Designing a minibinder against a Mesorhizobium DUF6894 protein

The target is a DUF6894 domain-containing protein from Mesorhizobium, possibly just one domain of it.

Target sequence: MLRFHFDLAYGGDVYHDAMGTALPDVKKAKDRAFEIVSKLVEKKCQDIACTVRDANGKRLMQITVDGDQTQIGTLPNRAR

Starting binder: MKERKLRIYDEDGNLIREVTVENPSEVKFDLGDENSWVNIDSKGTVHLYGMVKSKKGLYRLELELTKDEFLEYISSQ

The predicted pose of the binder on its target:
Amino acid sequence: MLRFHFDLAYGGDVYHDAMGTALPDVKKAKDRAFEIVSKLVEKKCQDIACTVRDANGKRLMQITVDGDQTQIGTLPNRAR
Amino acid sequence: MKERKLRIYDEDGNLIREVTVENPSEVKFDLGDENSWVNIDSKGTVHLYGMVKSKKGLYRLELELTKDEFLEYISSQ
Repeated sequence: MLRFHFDLAYGGDVYHDAMGTALPDVKKAKDRAFEIVSKLVEKKCQDIACTVRDANGKRLMQITVDGDQTQIGTLPNRAR
Repeated sequence: MKERKLRIYDEDGNLIREVTVENPSEVKFDLGDENSWVNIDSKGTVHLYGMVKSKKGLYRLELELTKDEFLEYISSQ
């Protein structure tokens, strides 16, 4: 198990993940970051970003989300 | 994965080249690099961004994937 940290930004606020989460590997950490961001989009949060770091603080991935998401993986309504 | 476009932009944001990629999993992005990131656009489409330094300047690379293709991409790396 390795420790990963998921620093979040949404709604104009920043949330530092000091405790972190134990996961088997980097691929699982990247999957978790996408899952976290997906849930924030589902809740219609704005200005979403997530940065995944390892236990040494090394950046592994950053996800950003454009505003006005309706749902991740769903095409917007094209009626106009 | 189906055929995708790899786009190359200059430092002013102009698209200067577009390359057809038959297998997106073959495009290597170091997603931990500070000049790389993943963007989810307003339609839910995933964009992988990276940068290449050359003698002429900095260039941005972009690969567009669906959500499912992105999850497959990170699993295949």

Every structure and outcome here comes from prediction, and no affinity has been measured.

What happens when the binder takes Y59R+S75H? The pair is predicted to be beneficial and becomes the parent sequence. The binder shifts, and H75 keeps serine's backbone hydrogen bond to target K27 while also packing against and hydrogen-bonding to target D31. Position 59 makes no stable contact either way, so histidine is the likelier contributor.

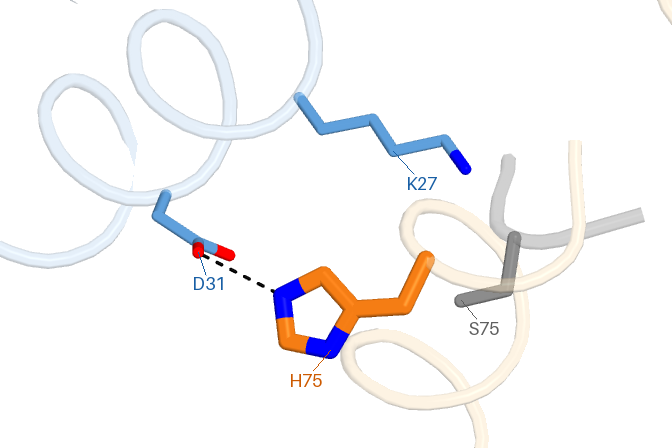
S75H beside target K27 and D31, with the old side chain gray, the new one orange and target residues blue. The close-ups each come from a single predicted structure, whose polar contacts are dashed; the text counts only contacts that most of the models share.

How does K67D+I74V compare? Computed binding goes down. Binder K67 lay against target F34, which aspartate leaves, and the smaller V74 still reaches target K30 but no longer D31. Shorter side chains probably cover this target helix less well.

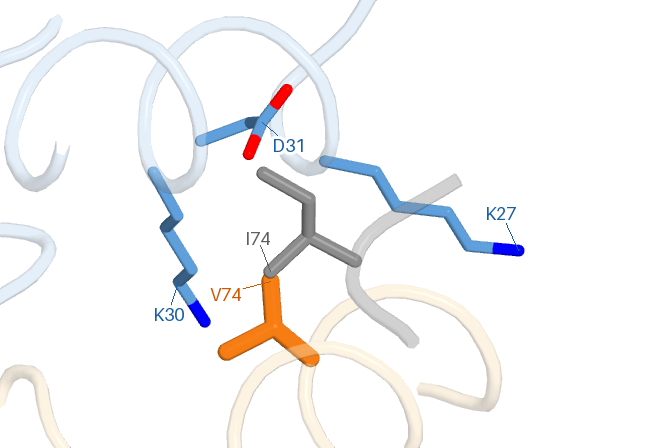
I74V with target K27, K30 and D31.

What about E34I+I40Y+L71I? The predicted loss is large. Binder Y40 keeps its backbone bonds to target T64 and D66 but exchanges target I63 for V41, and the pose moves. The ring may be too bulky here, although the other mutations share suspicion.

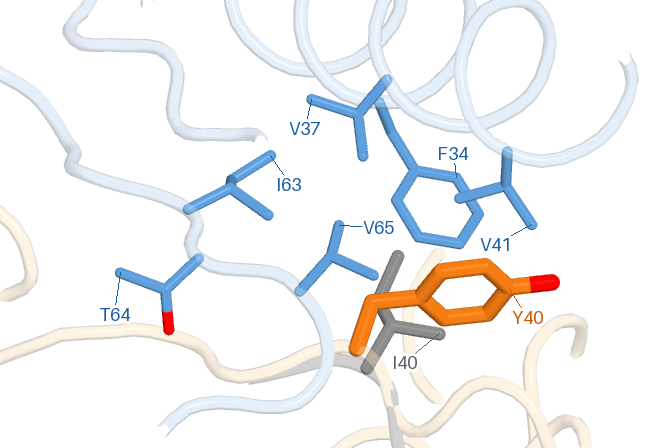
I40Y with target F34, V41, I63 and V65, the old binder overlaid on the new pose.

And W37E+I40V+S42A? This round is predicted to be neutral, so the parent sequence stays. Binder V40 retains the backbone bonds but gives up target F34 and I63, while A42 leaves target D68 and Q69. Possibly in compensation, binder E37 hydrogen-bonds to target T64 and binder V46 reaches F34.

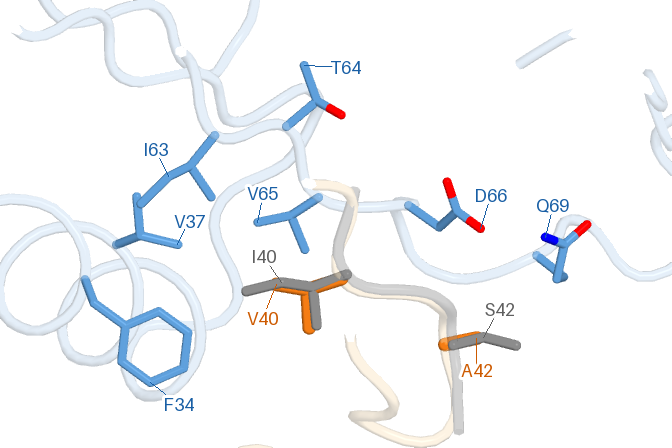
I40V+S42A with target F34, I63, D66 and Q69.

Where does S36D+K43D+Y49M lead? The calculation disfavors it. Binder position 36 keeps its backbone bond to target R59, and the other two sites stay unengaged. The cost may be indirect: as the binder moves, its I40 loses target V65 and its I74 loses target D31.

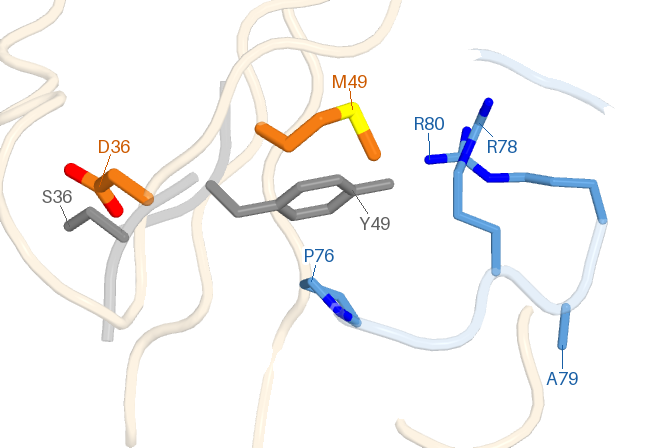
S36D+Y49M with target P76, R78 and R80.

What does D12N+M51I+F70M do? It is expected to enhance affinity and is carried forward. Binder M70 keeps target F34 but loses M61, while N12 and I51 make little or no contact. In the adjusted pose, binder V38 and I74 reach target F34, and binder K67 leaves it to hydrogen-bond with target S38. Flexible methionine may permit this repacking, but no mutation is isolated.

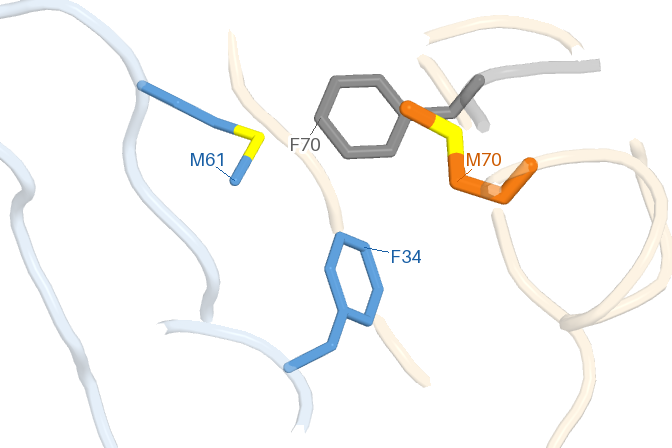
F70M with target F34 and M61.

How does E34Q+I40L+H75N fare? Computed binding falls sharply. Binder L40 keeps its backbone bonds but loses packing against target F34, I63 and V65, and N75 loses histidine's hold on target D31. Leucine has isoleucine's size, so its different branching may matter.

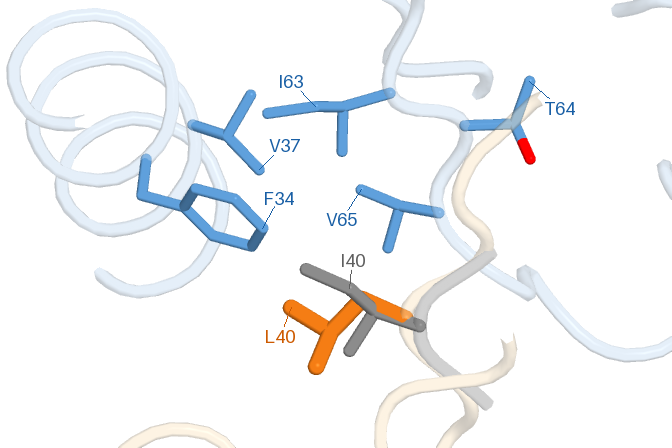
I40L with target F34, I63 and V65.

What follows from N12A+S36I+L71K? The set is predicted to be strongly deleterious. Binder K71 abandons target F34, plausibly because a charged side chain suits that nonpolar surface poorly. Binder I36 trades a backbone bond to target R59 for packing on M61, and the displaced binder also loses its bond from G32 to target L60.

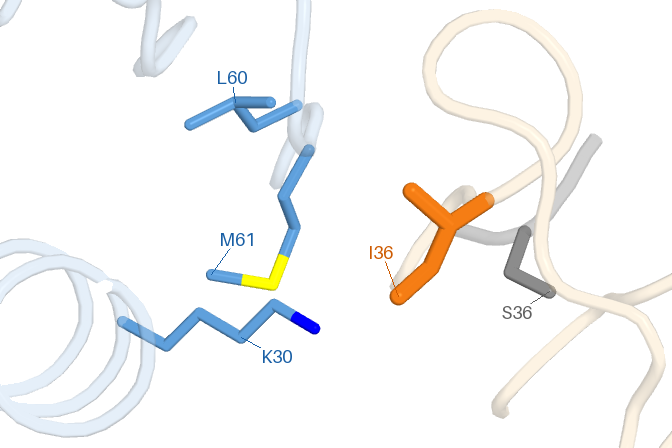
S36I with target K30, L60 and M61, the old binder overlaid on the new pose.

What of G32S+H75S? The result is a predicted loss. Binder S32 packs against target L60 in place of glycine's backbone bond, while S75 only grazes target K27 and leaves D31. Undoing the earlier histidine mutation is a plausible cause.

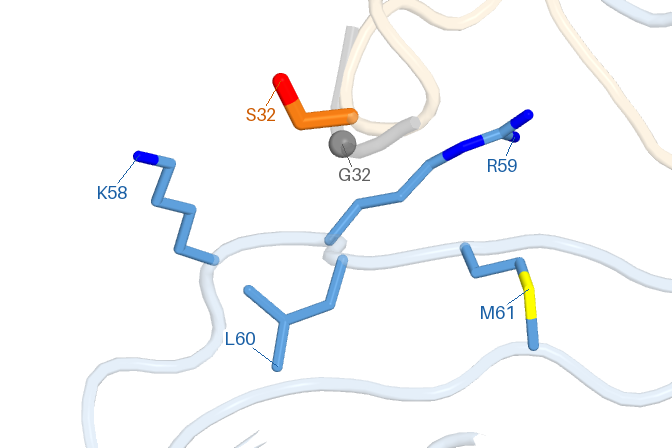
G32S with target R59, L60 and M61.

How about Y9L+H75E? It is expected to reduce affinity greatly. Binder position 9 stays clear of the target, but E75 replaces histidine's hydrogen bond to target D31 with a nearby like charge. Repulsion is the natural inference.

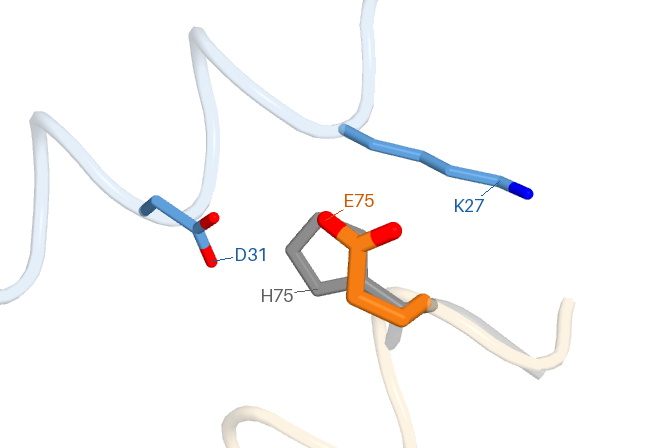
H75E with target K27 and D31.

What comes of Y9H+G32S+L61H? The calculation favors it, making it the new parent sequence. Neither new histidine has a lasting contact, and binder S32 again packs on target L60. With the pose shifted, binder W37 reaches target L75, I51 reaches target I72, and V38 adds a backbone bond to target T64. G32S has now accompanied both a loss and a gain, so its companions evidently matter.

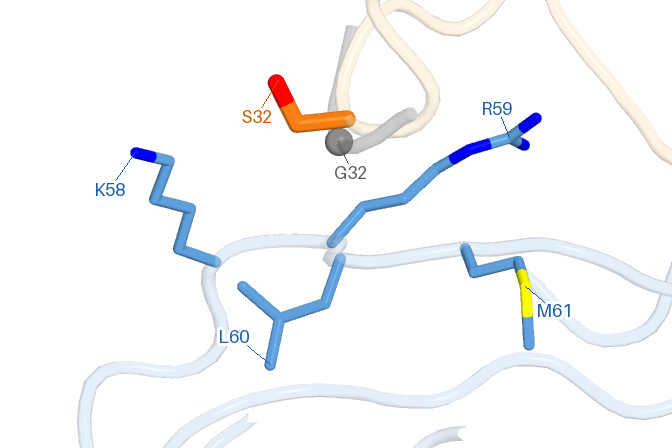
G32S with target K58, L60 and M61.

How does the design respond to L58I+R60N+L71F? Computed binding drops. Binder R60 hydrogen-bonded to the backbone of target Q69 and lay against T70 and I72, probably a reach too long for asparagine. Binder I58 also loses target I72, and F71 moves from target F34 to D31.

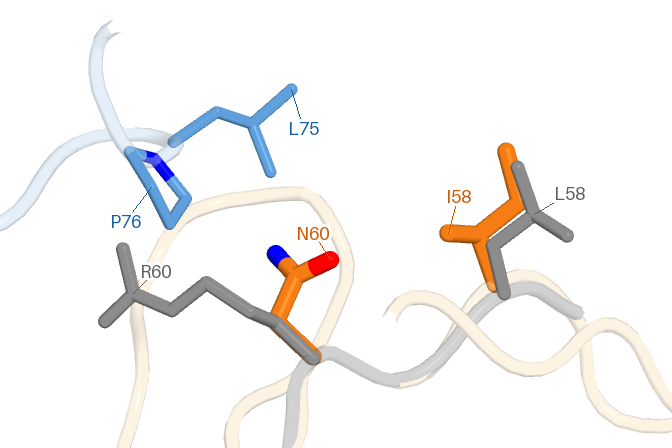
R60N+L58I with target L75 and P76, the old binder overlaid on the new pose.

What would N12D+L31F+L71I change? Predicted affinity stays about level, and the parent sequence is retained. Binder F31 keeps target M61 and adds a backbone bond to target R59, perhaps offsetting D12's lost bond to target Q71 and I71's departure from target F34. That suggests L71I alone does not explain the large loss it accompanied earlier.

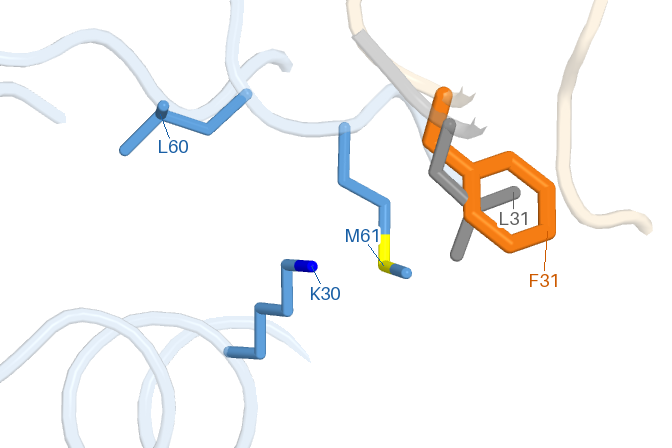
L31F with target K30, L60 and M61.

And E34Q+Y49K+R60D? This combination is predicted to be deleterious. Binder Q34, like glutamate, only brushes target R59. Binder K49 loses tyrosine's packing on target Q69, and D60 loses all of arginine's contacts, again suggesting that the target loop needs long or broad side chains.

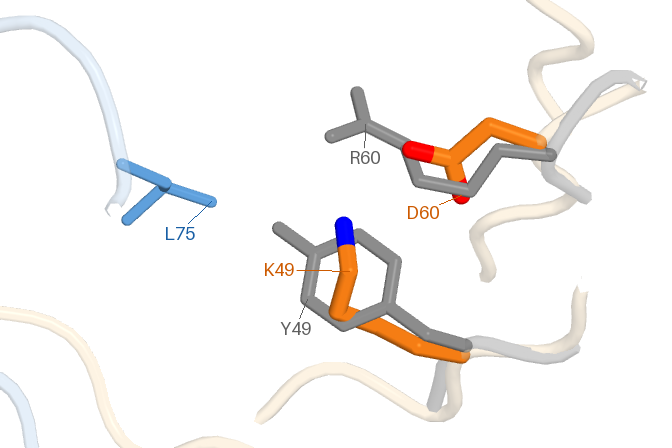
R60D+Y49K with target L75, the old binder overlaid on the new pose.

What happens with W37A+I51V+R60S? Affinity is expected to fall. All three side chains shrink: binder A37 loses target Q69 and L75, V51 loses target I72, and S60 makes no lasting contact. New hydrogen bonds from binder S36 and N39 apparently cannot make up for this.

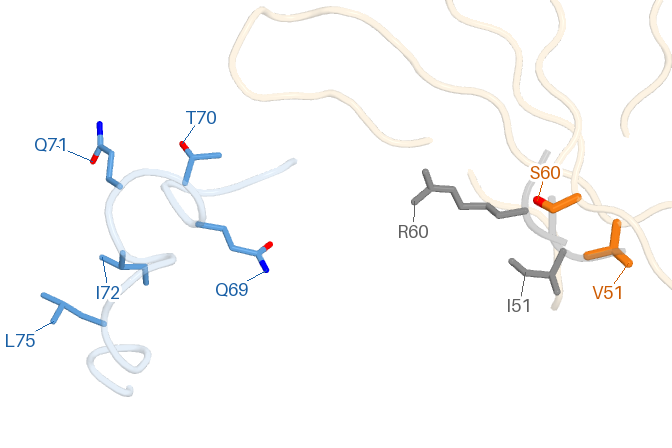
R60S+I51V with target Q69, T70, I72 and L75.

Where does D10Q+E11Y+D41N land? It is disfavored by the calculation. The original residues hardly met the target, and binder Y11 even adds a hydrogen bond to the backbone of target T70. However, binder I51 and L58 lose target I72, and binder W37 loses target L75, so that packing may be worth more than added polar contacts.

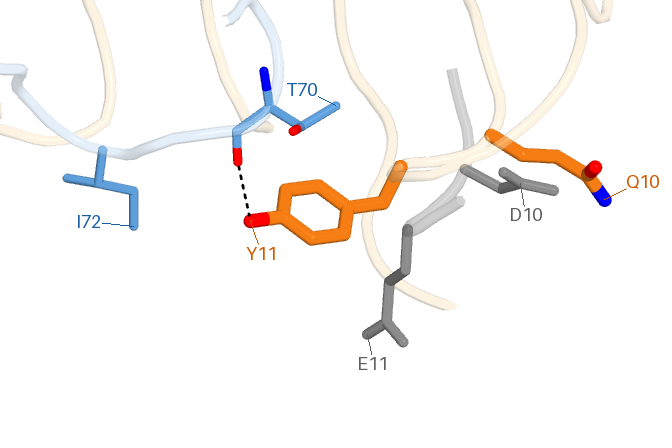
E11Y+D10Q with target T70 and I72.

What about V38M+K67Q+H75D? The predicted loss is severe, and no reliable bound arrangement emerges, so the new contacts are unknown. Binder V38 had paired with the target strand and packed on target F34, M61 and I63, while binder K67 bonded to target S38. Methionine might crowd that center and D75 might repel target D31, but both ideas are conjecture.

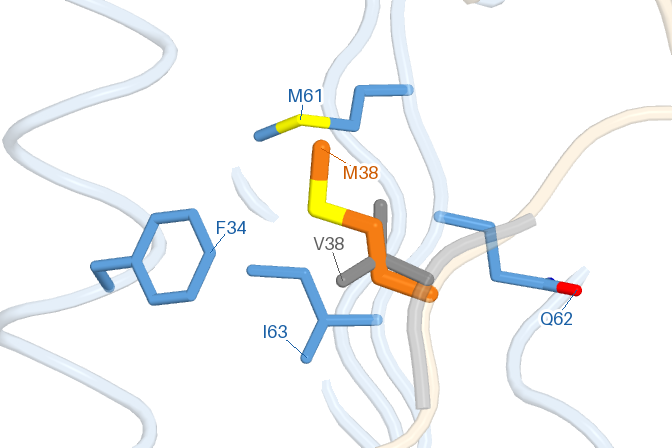
V38M with target F34, M61, Q62 and I63.

How does E34D+Q77D turn out? Computed binding goes down. Binder D34 forms a salt bridge with target R59, which glutamate only skimmed, and position 77 remains marginal beside target K27. These contacts do not explain the loss.

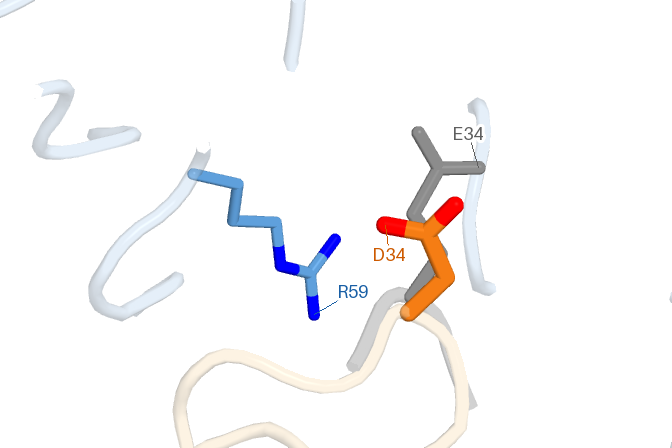
E34D with target R59.

Which design is best overall? It is the parent sequence carrying Y59R+S75H, D12N+M51I+F70M and Y9H+G32S+L61H. Its predicted binding is far better than the starting binder's, and its interface is confidently modelled.

Final binder: MKERKLRIHDENGNLIREVTVENPSEVKFDLSDENSWVNIDSKGTVHLYGIVKSKKGLRRHELELTKDEMLEYIHSQ

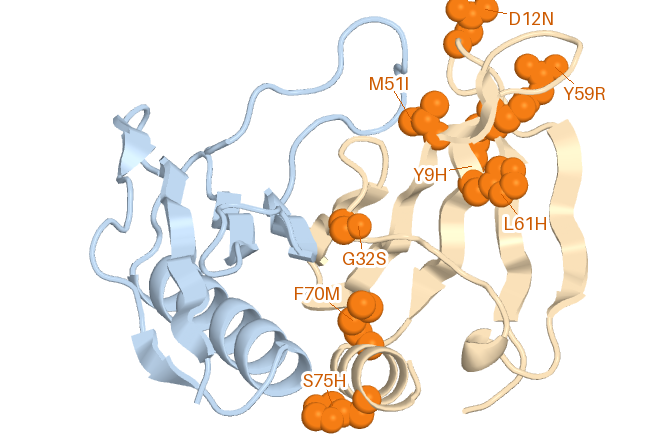
The final complex, with the target pale blue, the binder pale orange and side chains that differ from the start as orange spheres.

So what does this target want? The predictions favor a binder strand that pairs with target Q62, T64 and D66, with beta-branched, nonpolar V38 and I40 packing against target F34 and I63. Valine appears tolerable at binder position 40, whereas leucine and tyrosine accompany large losses. Nonpolar binder M70, L71 and I74 complete the cover over target F34, with binder K67 bonding to target S38 nearby.

At the edges, the predictions favor histidine at binder position 75, facing target K27 and D31, and long R60 reaching the target loop from Q69 to I72. They also favor keeping binder I51 and L58 against target I72, and W37 against target L75. They disfavor acidic residues at binder position 75, short ones at 60 and lysine at 71, though each preference is inferred from mutations made in combination.